Designing a nanobody against Acidaminobacter thioredoxin

The target is thioredoxin from Acidaminobacter: MPNLMIPIESKAHLTQLLESEEILVVYFSSVDCSVCHSVRPKLEALLSEVPVKIAQVESTKFVDIAGQHLIFAMPTVLIFQEGKEILRESRFIDFQKIERLMSLAFD

The starting nanobody, numbered sequentially rather than by an antibody scheme, is: QVQLQESGGGLVQPGGSLRLSCAASGSTISDYTVGWYRQAPGKQREPVAISRVGVAPRYAEPVKGRFTISRDNAQNKVYLQMNSLKPEDTAVYYCWLFDRRTGEDSWGQGTQVTVSS

Predicted complex (target, then binder):
Amino acid sequence: MPNLMIPIESKAHLTQLLESEEILVVYFSSVDCSVCHSVRPKLEALLSEVPVKIAQVESTKFVDIAGQHLIFAMPTVLIFQEGKEILRESRFIDFQKIERLMSLAFD
Amino acid sequence: QVQLQESGGGLVQPGGSLRLSCAASGSTISDYTVGWYRQAPGKQREPVAISRVGVAPRYAEPVKGRFTISRDNAQNKVYLQMNSLKPEDTAVYYCWLFDRRTGEDSWGQGTQVTVSS
Repeated sequence: MPNLMIPIESKAHLTQLLESEEILVVYFSSVDCSVCHSVRPKLEALLSEVPVKIAQVESTKFVDIAGQHLIFAMPTVLIFQEGKEILRESRFIDFQKIERLMSLAFD
Repeated sequence: QVQLQESGGGLVQPGGSLRLSCAASGSTISDYTVGWYRQAPGKQREPVAISRVGVAPRYAEPVKGRFTISRDNAQNKVYLQMNSLKPEDTAVYYCWLFDRRTGEDSWGQGTQVTVSS
């Protein structure tokens, strides 16, 4: 299946992905966030051909992870390259910006 | 605002075929990401097939080689050809359009597919 999100199960799980993946997409969401439910299929479809993993963080469960990454709004998309944050989109996600970044990274 | 109406669902025996149609109105679909999702009883809605402009369609692993998504931009329709149907394909199938330029999407109301002997 193209790029279904991987639910993060612990801080160690996210750290492992940040270390193992050259590029990692991290999606901060919560079950009570209706906008988050609308954005999820859009992000999965947008990245369906891109060889990246999408880690999903349930922010109400992992308050420490959300705090450590300075997440102040839901949803938030972070993209890391070699463990360093290279993109941050919050609330009103710019899908074209994400697509352009992925094209540059894998072209 | 794009509105979607699915059709073509029904009852079919294992090994049979169905062709789902999705008629779009309110805008042309030529530049949209199009997709089919399905939801079986008691399960979450899941992607089945996704087609982006300019790239080959992607399919969920259980349907690869059996299902084909296509579109007819002139008639503003999206299709899902479903061959070699299995009981596990039983679900409500939803058509989905996504405009990555605006961030807006639309869902159809769904059409039931039941695969049973």

Every structure and effect described here is a computed prediction, and no binding was measured.

What does the swap R58N do in the binder's CDR2 loop, where arginine lies against target P2 and S48 and hydrogen-bonds to the S48 backbone?

Result: The mutant is predicted to bind far more tightly and becomes the incumbent, the design on which further swaps are made. N58 touches target M1, P2 and E49, with hydrogen bonds to E49 and the M1 backbone. Binder R52 also gains contact with target L46 and a hydrogen bond to the S48 backbone. The shorter polar side chain may let the loop sit closer.

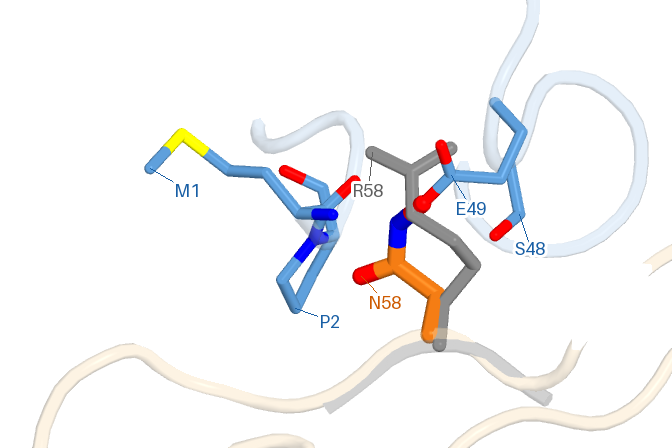
R58N beside target M1, P2, S48 and E49, with the old side chain gray, the new one orange and target residues blue. Here and below, any dashes link polar atoms that lie close in one sampled model; only those that persist from model to model count as bonds in the text.

In CDR3, binder F98 rests against target K42 and F95. How does F98T fare?

Result: It is predicted to weaken binding greatly, and the nanobody can no longer be placed reliably on the target. Threonine is probably too small to replace an aromatic ring that reaches both the lysine's carbon chain and the target's phenylalanine.

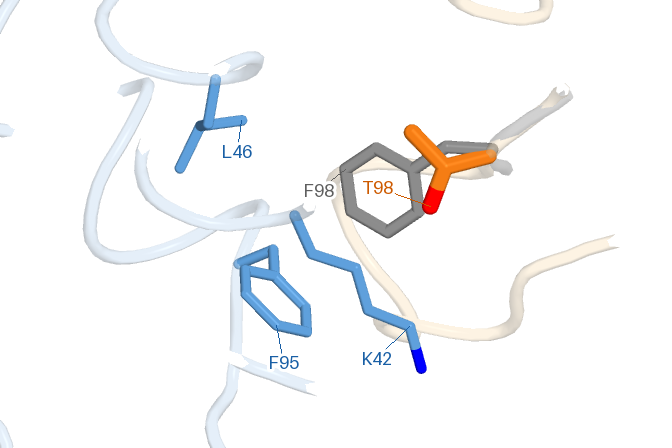
F98T laid onto the incumbent's pose, near target K42, L46 and F95.

Binder D105, also in CDR3, touches target K42 and forms a salt bridge with it. What follows from D105I?

Result: The swap is predicted to be very harmful, leaving the complex uncertain. Isoleucine cannot pair with the lysine's positive charge, which suggests that the salt bridge matters.

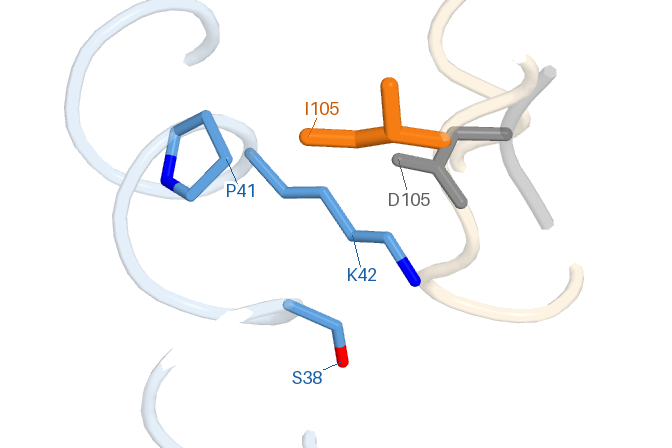
D105I laid onto the incumbent's pose, near target S38, P41 and K42.

From CDR2, binder R52 touches target L46 and S48, hydrogen-bonds to their backbones and forms a salt bridge with target E99. What happens with R52P?

Result: This mutant is predicted to bind far more weakly, with no dependable bound arrangement. Proline offers neither arginine's charge nor its hydrogen-bond donors, and its rigid ring may also distort the loop.

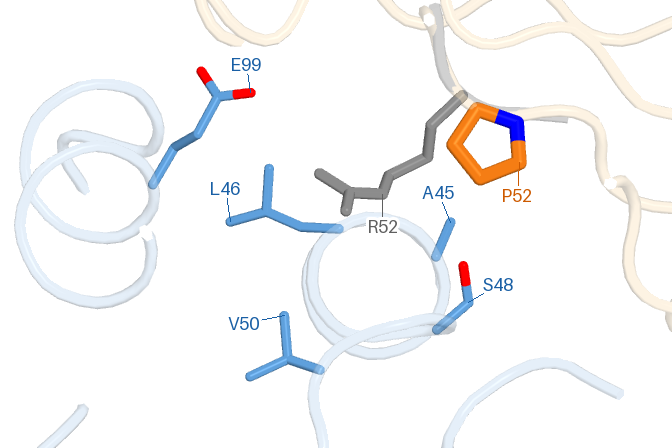
R52P with target A45, L46, S48, V50 and E99.

Binder R100 in CDR3 also forms a salt bridge with target E99, while leaning on that residue and L46. What does R100K change?

Result: The swap is predicted to be harmless but no real gain, so the incumbent keeps R100. Lysine preserves the packing and the salt bridge, which likely explains the tie. Nearby, binder N58 takes over from R52 in hydrogen-bonding to the target's S48 backbone.

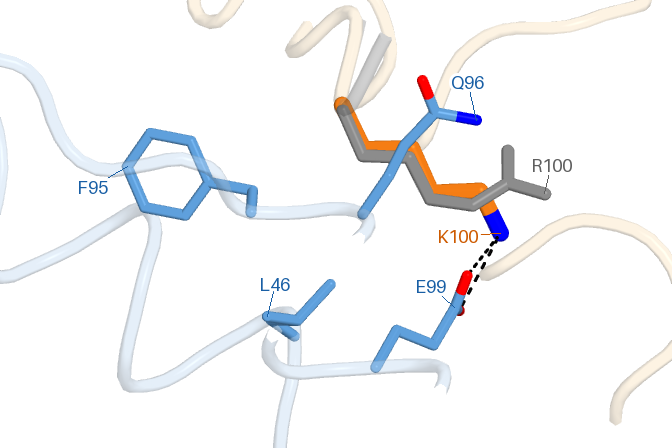
R100K with target L46, F95, Q96 and E99.

In CDR1, binder T33 only grazes target A45. What is the effect of T33H?

Result: Binding is predicted to weaken sharply, and no trustworthy complex emerges. Threonine has little contact to lose, so the likelier problem is that the larger histidine ring crowds its surroundings.

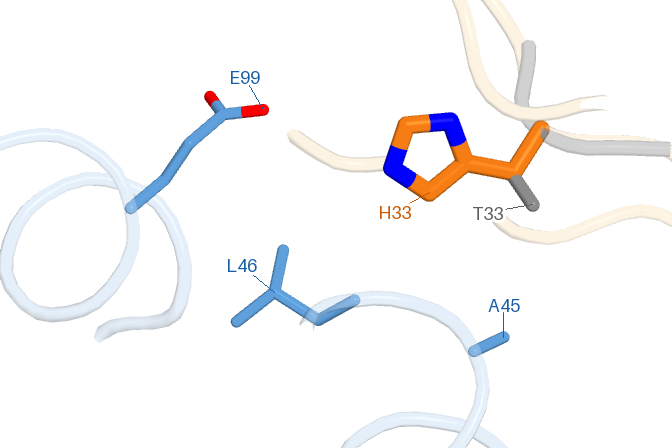
T33H laid onto the incumbent's pose, near target A45, L46 and E99.

Binder N58 touches target M1, P2 and E49, hydrogen-bonding to E49 and the M1 backbone. How does N58M compare?

Result: The mutant is predicted to bind more weakly. Methionine lies against target S48 and E49 but gives up the hydrogen bonds and the contacts with M1 and P2. Nonpolar packing seems a poor substitute for polar contacts here.

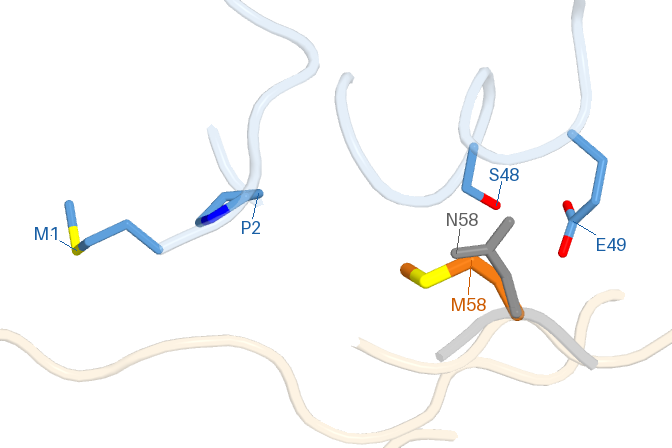
N58M with target M1, P2, S48 and E49.

What if N58R and G103S are made together? The first replaces that same asparagine beside target M1, P2 and E49, and the second replaces a CDR3 glycine whose backbone hydrogen-bonds to target K42.

Result: The pair is predicted to be very harmful, and the binder's placement becomes unclear. Restoring arginine undoes an earlier gain, and serine may disturb CDR3, but this mutant cannot separate their effects.

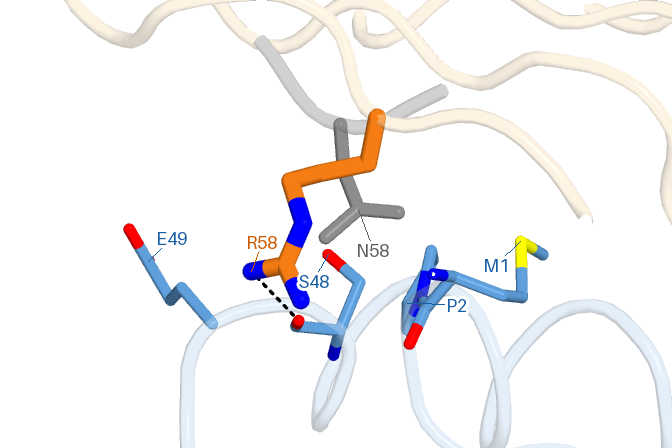
The N58R swap of the double mutant, with target M1, P2, S48 and E49.

With N58 left in place, what does G103M do to the binder, given the glycine's backbone hydrogen bond to target K42?

Result: It is predicted to weaken binding severely, with no convincing fit to the target. Even a backbone contact can depend on the side chain: glycine may permit a turn or a close approach that methionine cannot.

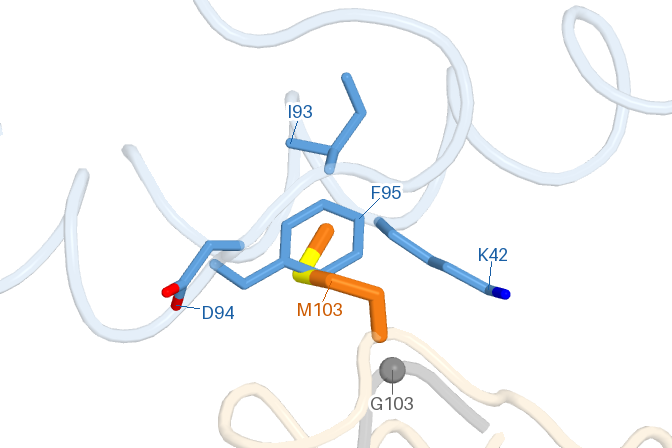
G103M laid onto the incumbent's pose, near target K42, I93, D94 and F95.

The neighbouring binder residue, E104, makes only glancing contact with target K42. What comes of E104L?

Result: This mutant is predicted to bind more tightly and becomes the incumbent. Leucine also just brushes K42, so the contacts do not explain the gain. A negative charge is apparently unnecessary at this position, despite the nearby lysine.

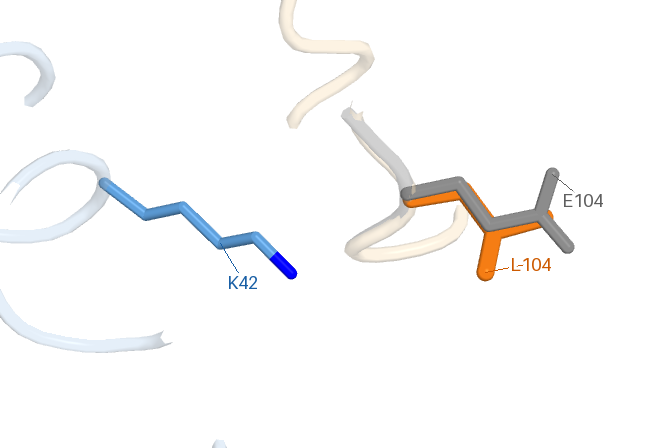
E104L beside target K42.

With L104 in place, binder N58 still touches target M1, P2 and E49 and keeps its hydrogen bonds. How does N58R fare alone?

Result: The swap is predicted to be harmful. Arginine touches only target M1, and binder R52 loses its packing against target L46 and its hydrogen bond to the S48 backbone. This supports the idea that a long side chain at 58 unsettles the rest of CDR2.

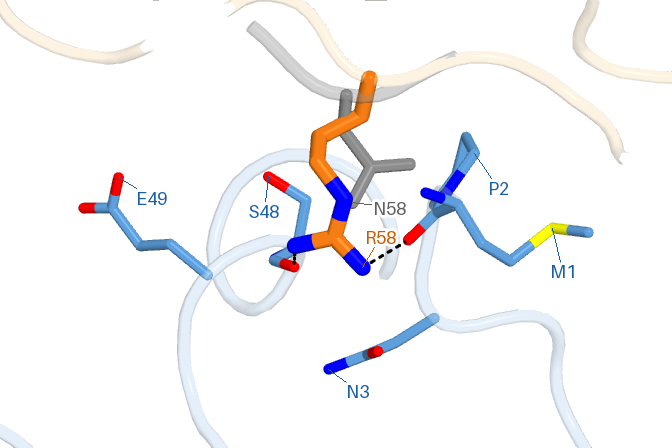
N58R with target M1, P2, N3, S48 and E49.

Binder R100 still lies against target L46 and E99, forming a salt bridge with the latter. What does R100V do?

Result: It is predicted to strengthen binding, and V100 joins the incumbent. Valine gives up the salt bridge and nestles against target L46, F95 and Q96. A compact nonpolar side chain probably suits the leucine and phenylalanine better than arginine or lysine does, while binder R52 remains available to pair with target E99.

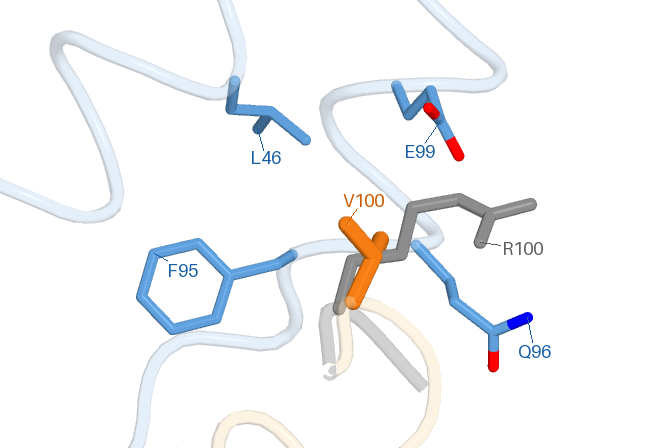
R100V with target L46, F95, Q96 and E99.

In CDR2, the backbone of binder Y59 hydrogen-bonds to the backbone of target M1. What happens when Y59F removes the ring's hydroxyl?

Result: The change is predicted to be harmless, with binding about the same, and the incumbent stays. The backbone hydrogen bond persists, so the hydroxyl appears to contribute little.

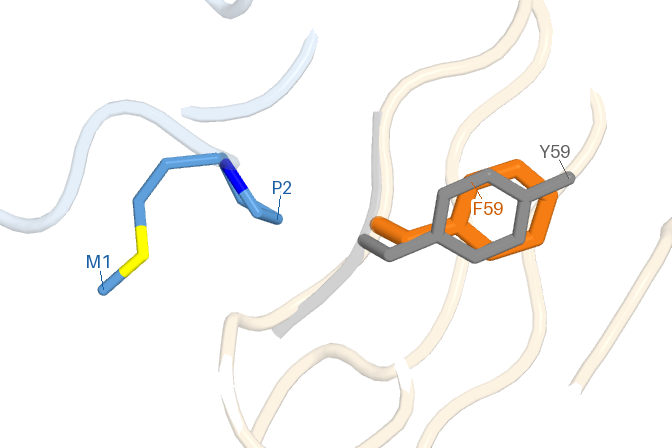
Y59F with target M1 and P2.

What about I50L together with Y59V? In the binder's CDR2, I50 sits against target P2 and A45, while Y59 makes that backbone bond to target M1.

Result: The pair is predicted to be helpful, and both swaps enter the incumbent. L50 reaches target M1 as well as P2 and A45, whereas V59 scarcely meets M1. In the binder's framework, P47 gains contact with target M1 and Y37 loses contact with target P41. Binder V55 parts from target E49, and binder N58 loses its hydrogen bond to the M1 backbone. Better nonpolar packing around M1 may outweigh these losses, though neither swap can be credited alone.

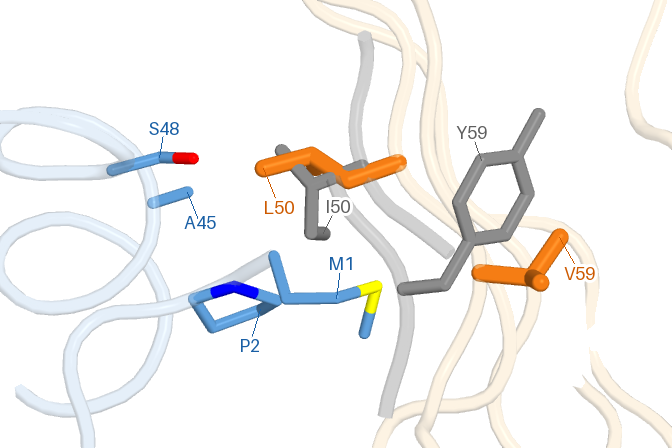
I50L and Y59V with target M1, P2, A45 and S48.

Binder N58 now simply rests against target M1. How does N58S fare in this setting?

Result: Binding is predicted to be essentially unchanged, so N58 stays. Serine touches target M1 and hydrogen-bonds to its backbone, and binder A60 also comes into contact with M1. These additions bring no clear benefit, but the tie fits a preference for small polar residues at 58.

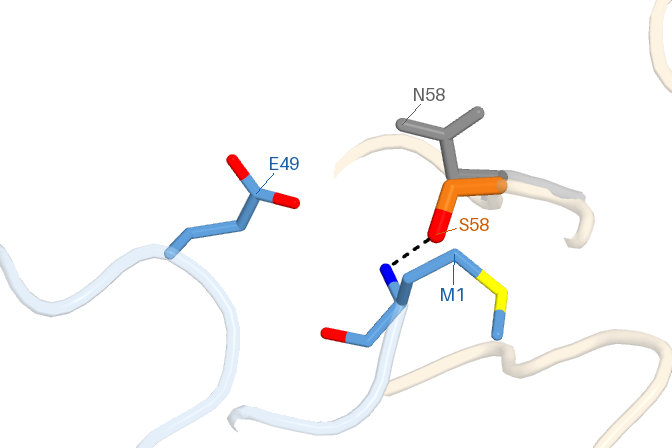
N58S with target M1 and E49.

Back in CDR1, binder T33 still has only faint contact with target A45. What does T33Y bring?

Result: The mutant is predicted to bind more weakly. Tyrosine presses against target A45 and L46, and binder Y37 regains contact with target P41, but binder R52 loses its hydrogen bonds to the target's L46 and S48 backbones. As with histidine, a ring may crowd this spot, costing more than the added contact returns.

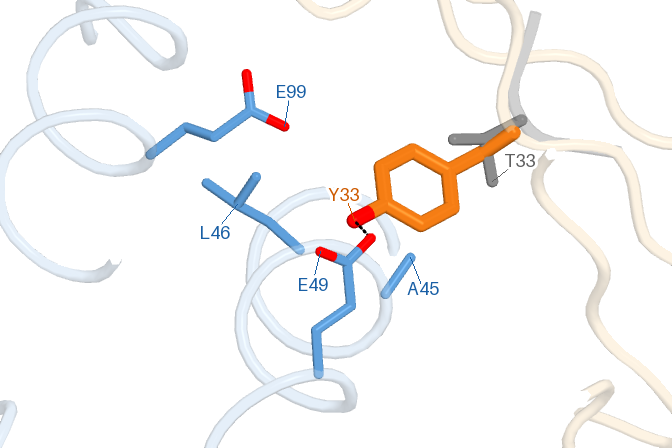
T33Y with target A45, L46, E49 and E99.

The best design overall carries I50L, R58N, Y59V, R100V and E104L. It is predicted to bind far more tightly than the starting nanobody, and its interface is modelled with confidence.

Its sequence is: QVQLQESGGGLVQPGGSLRLSCAASGSTISDYTVGWYRQAPGKQREPVALSRVGVAPNVAEPVKGRFTISRDNAQNKVYLQMNSLKPEDTAVYYCWLFDVRTGLDSWGQGTQVTVSS

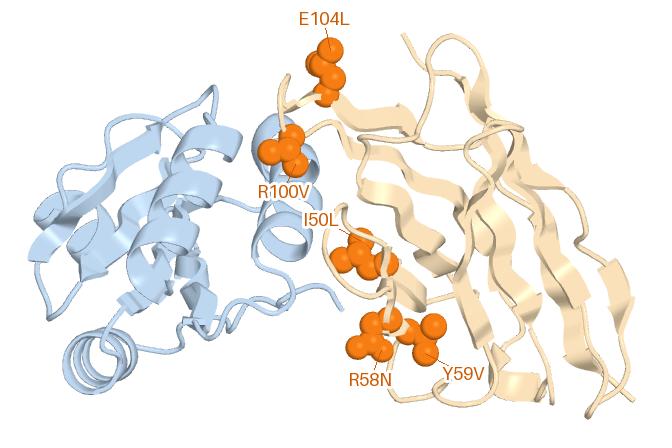
The final complex, with the target pale blue, the binder pale orange and the side chains that differ from the start shown as orange spheres.

Against this target, the predictions favor a CDR3 that surrounds target K42, with aromatic rings at binder 96 and 98, an acidic side chain at 105 and glycine at 103. Binder W96 also covers target P41 and A45, and binder R101 touches target Q96, though neither is tested by a swap. Valine is preferred to a positive charge at binder 100, facing target L46 and F95. Leucine is preferred to glutamate at binder 104, for no evident reason.

In CDR2, they favor arginine at 52 to link target E99 with the L46 and S48 backbones, and a small polar residue at 58. Binder P47 and L50 provide a nonpolar surface for target M1 and P2, with L50 supported only in combination with V59. The binder changes to avoid are rings at 33, long side chains at 58, bulk at 103, proline at 52, and loss of the ring at 98 or the charge at 105.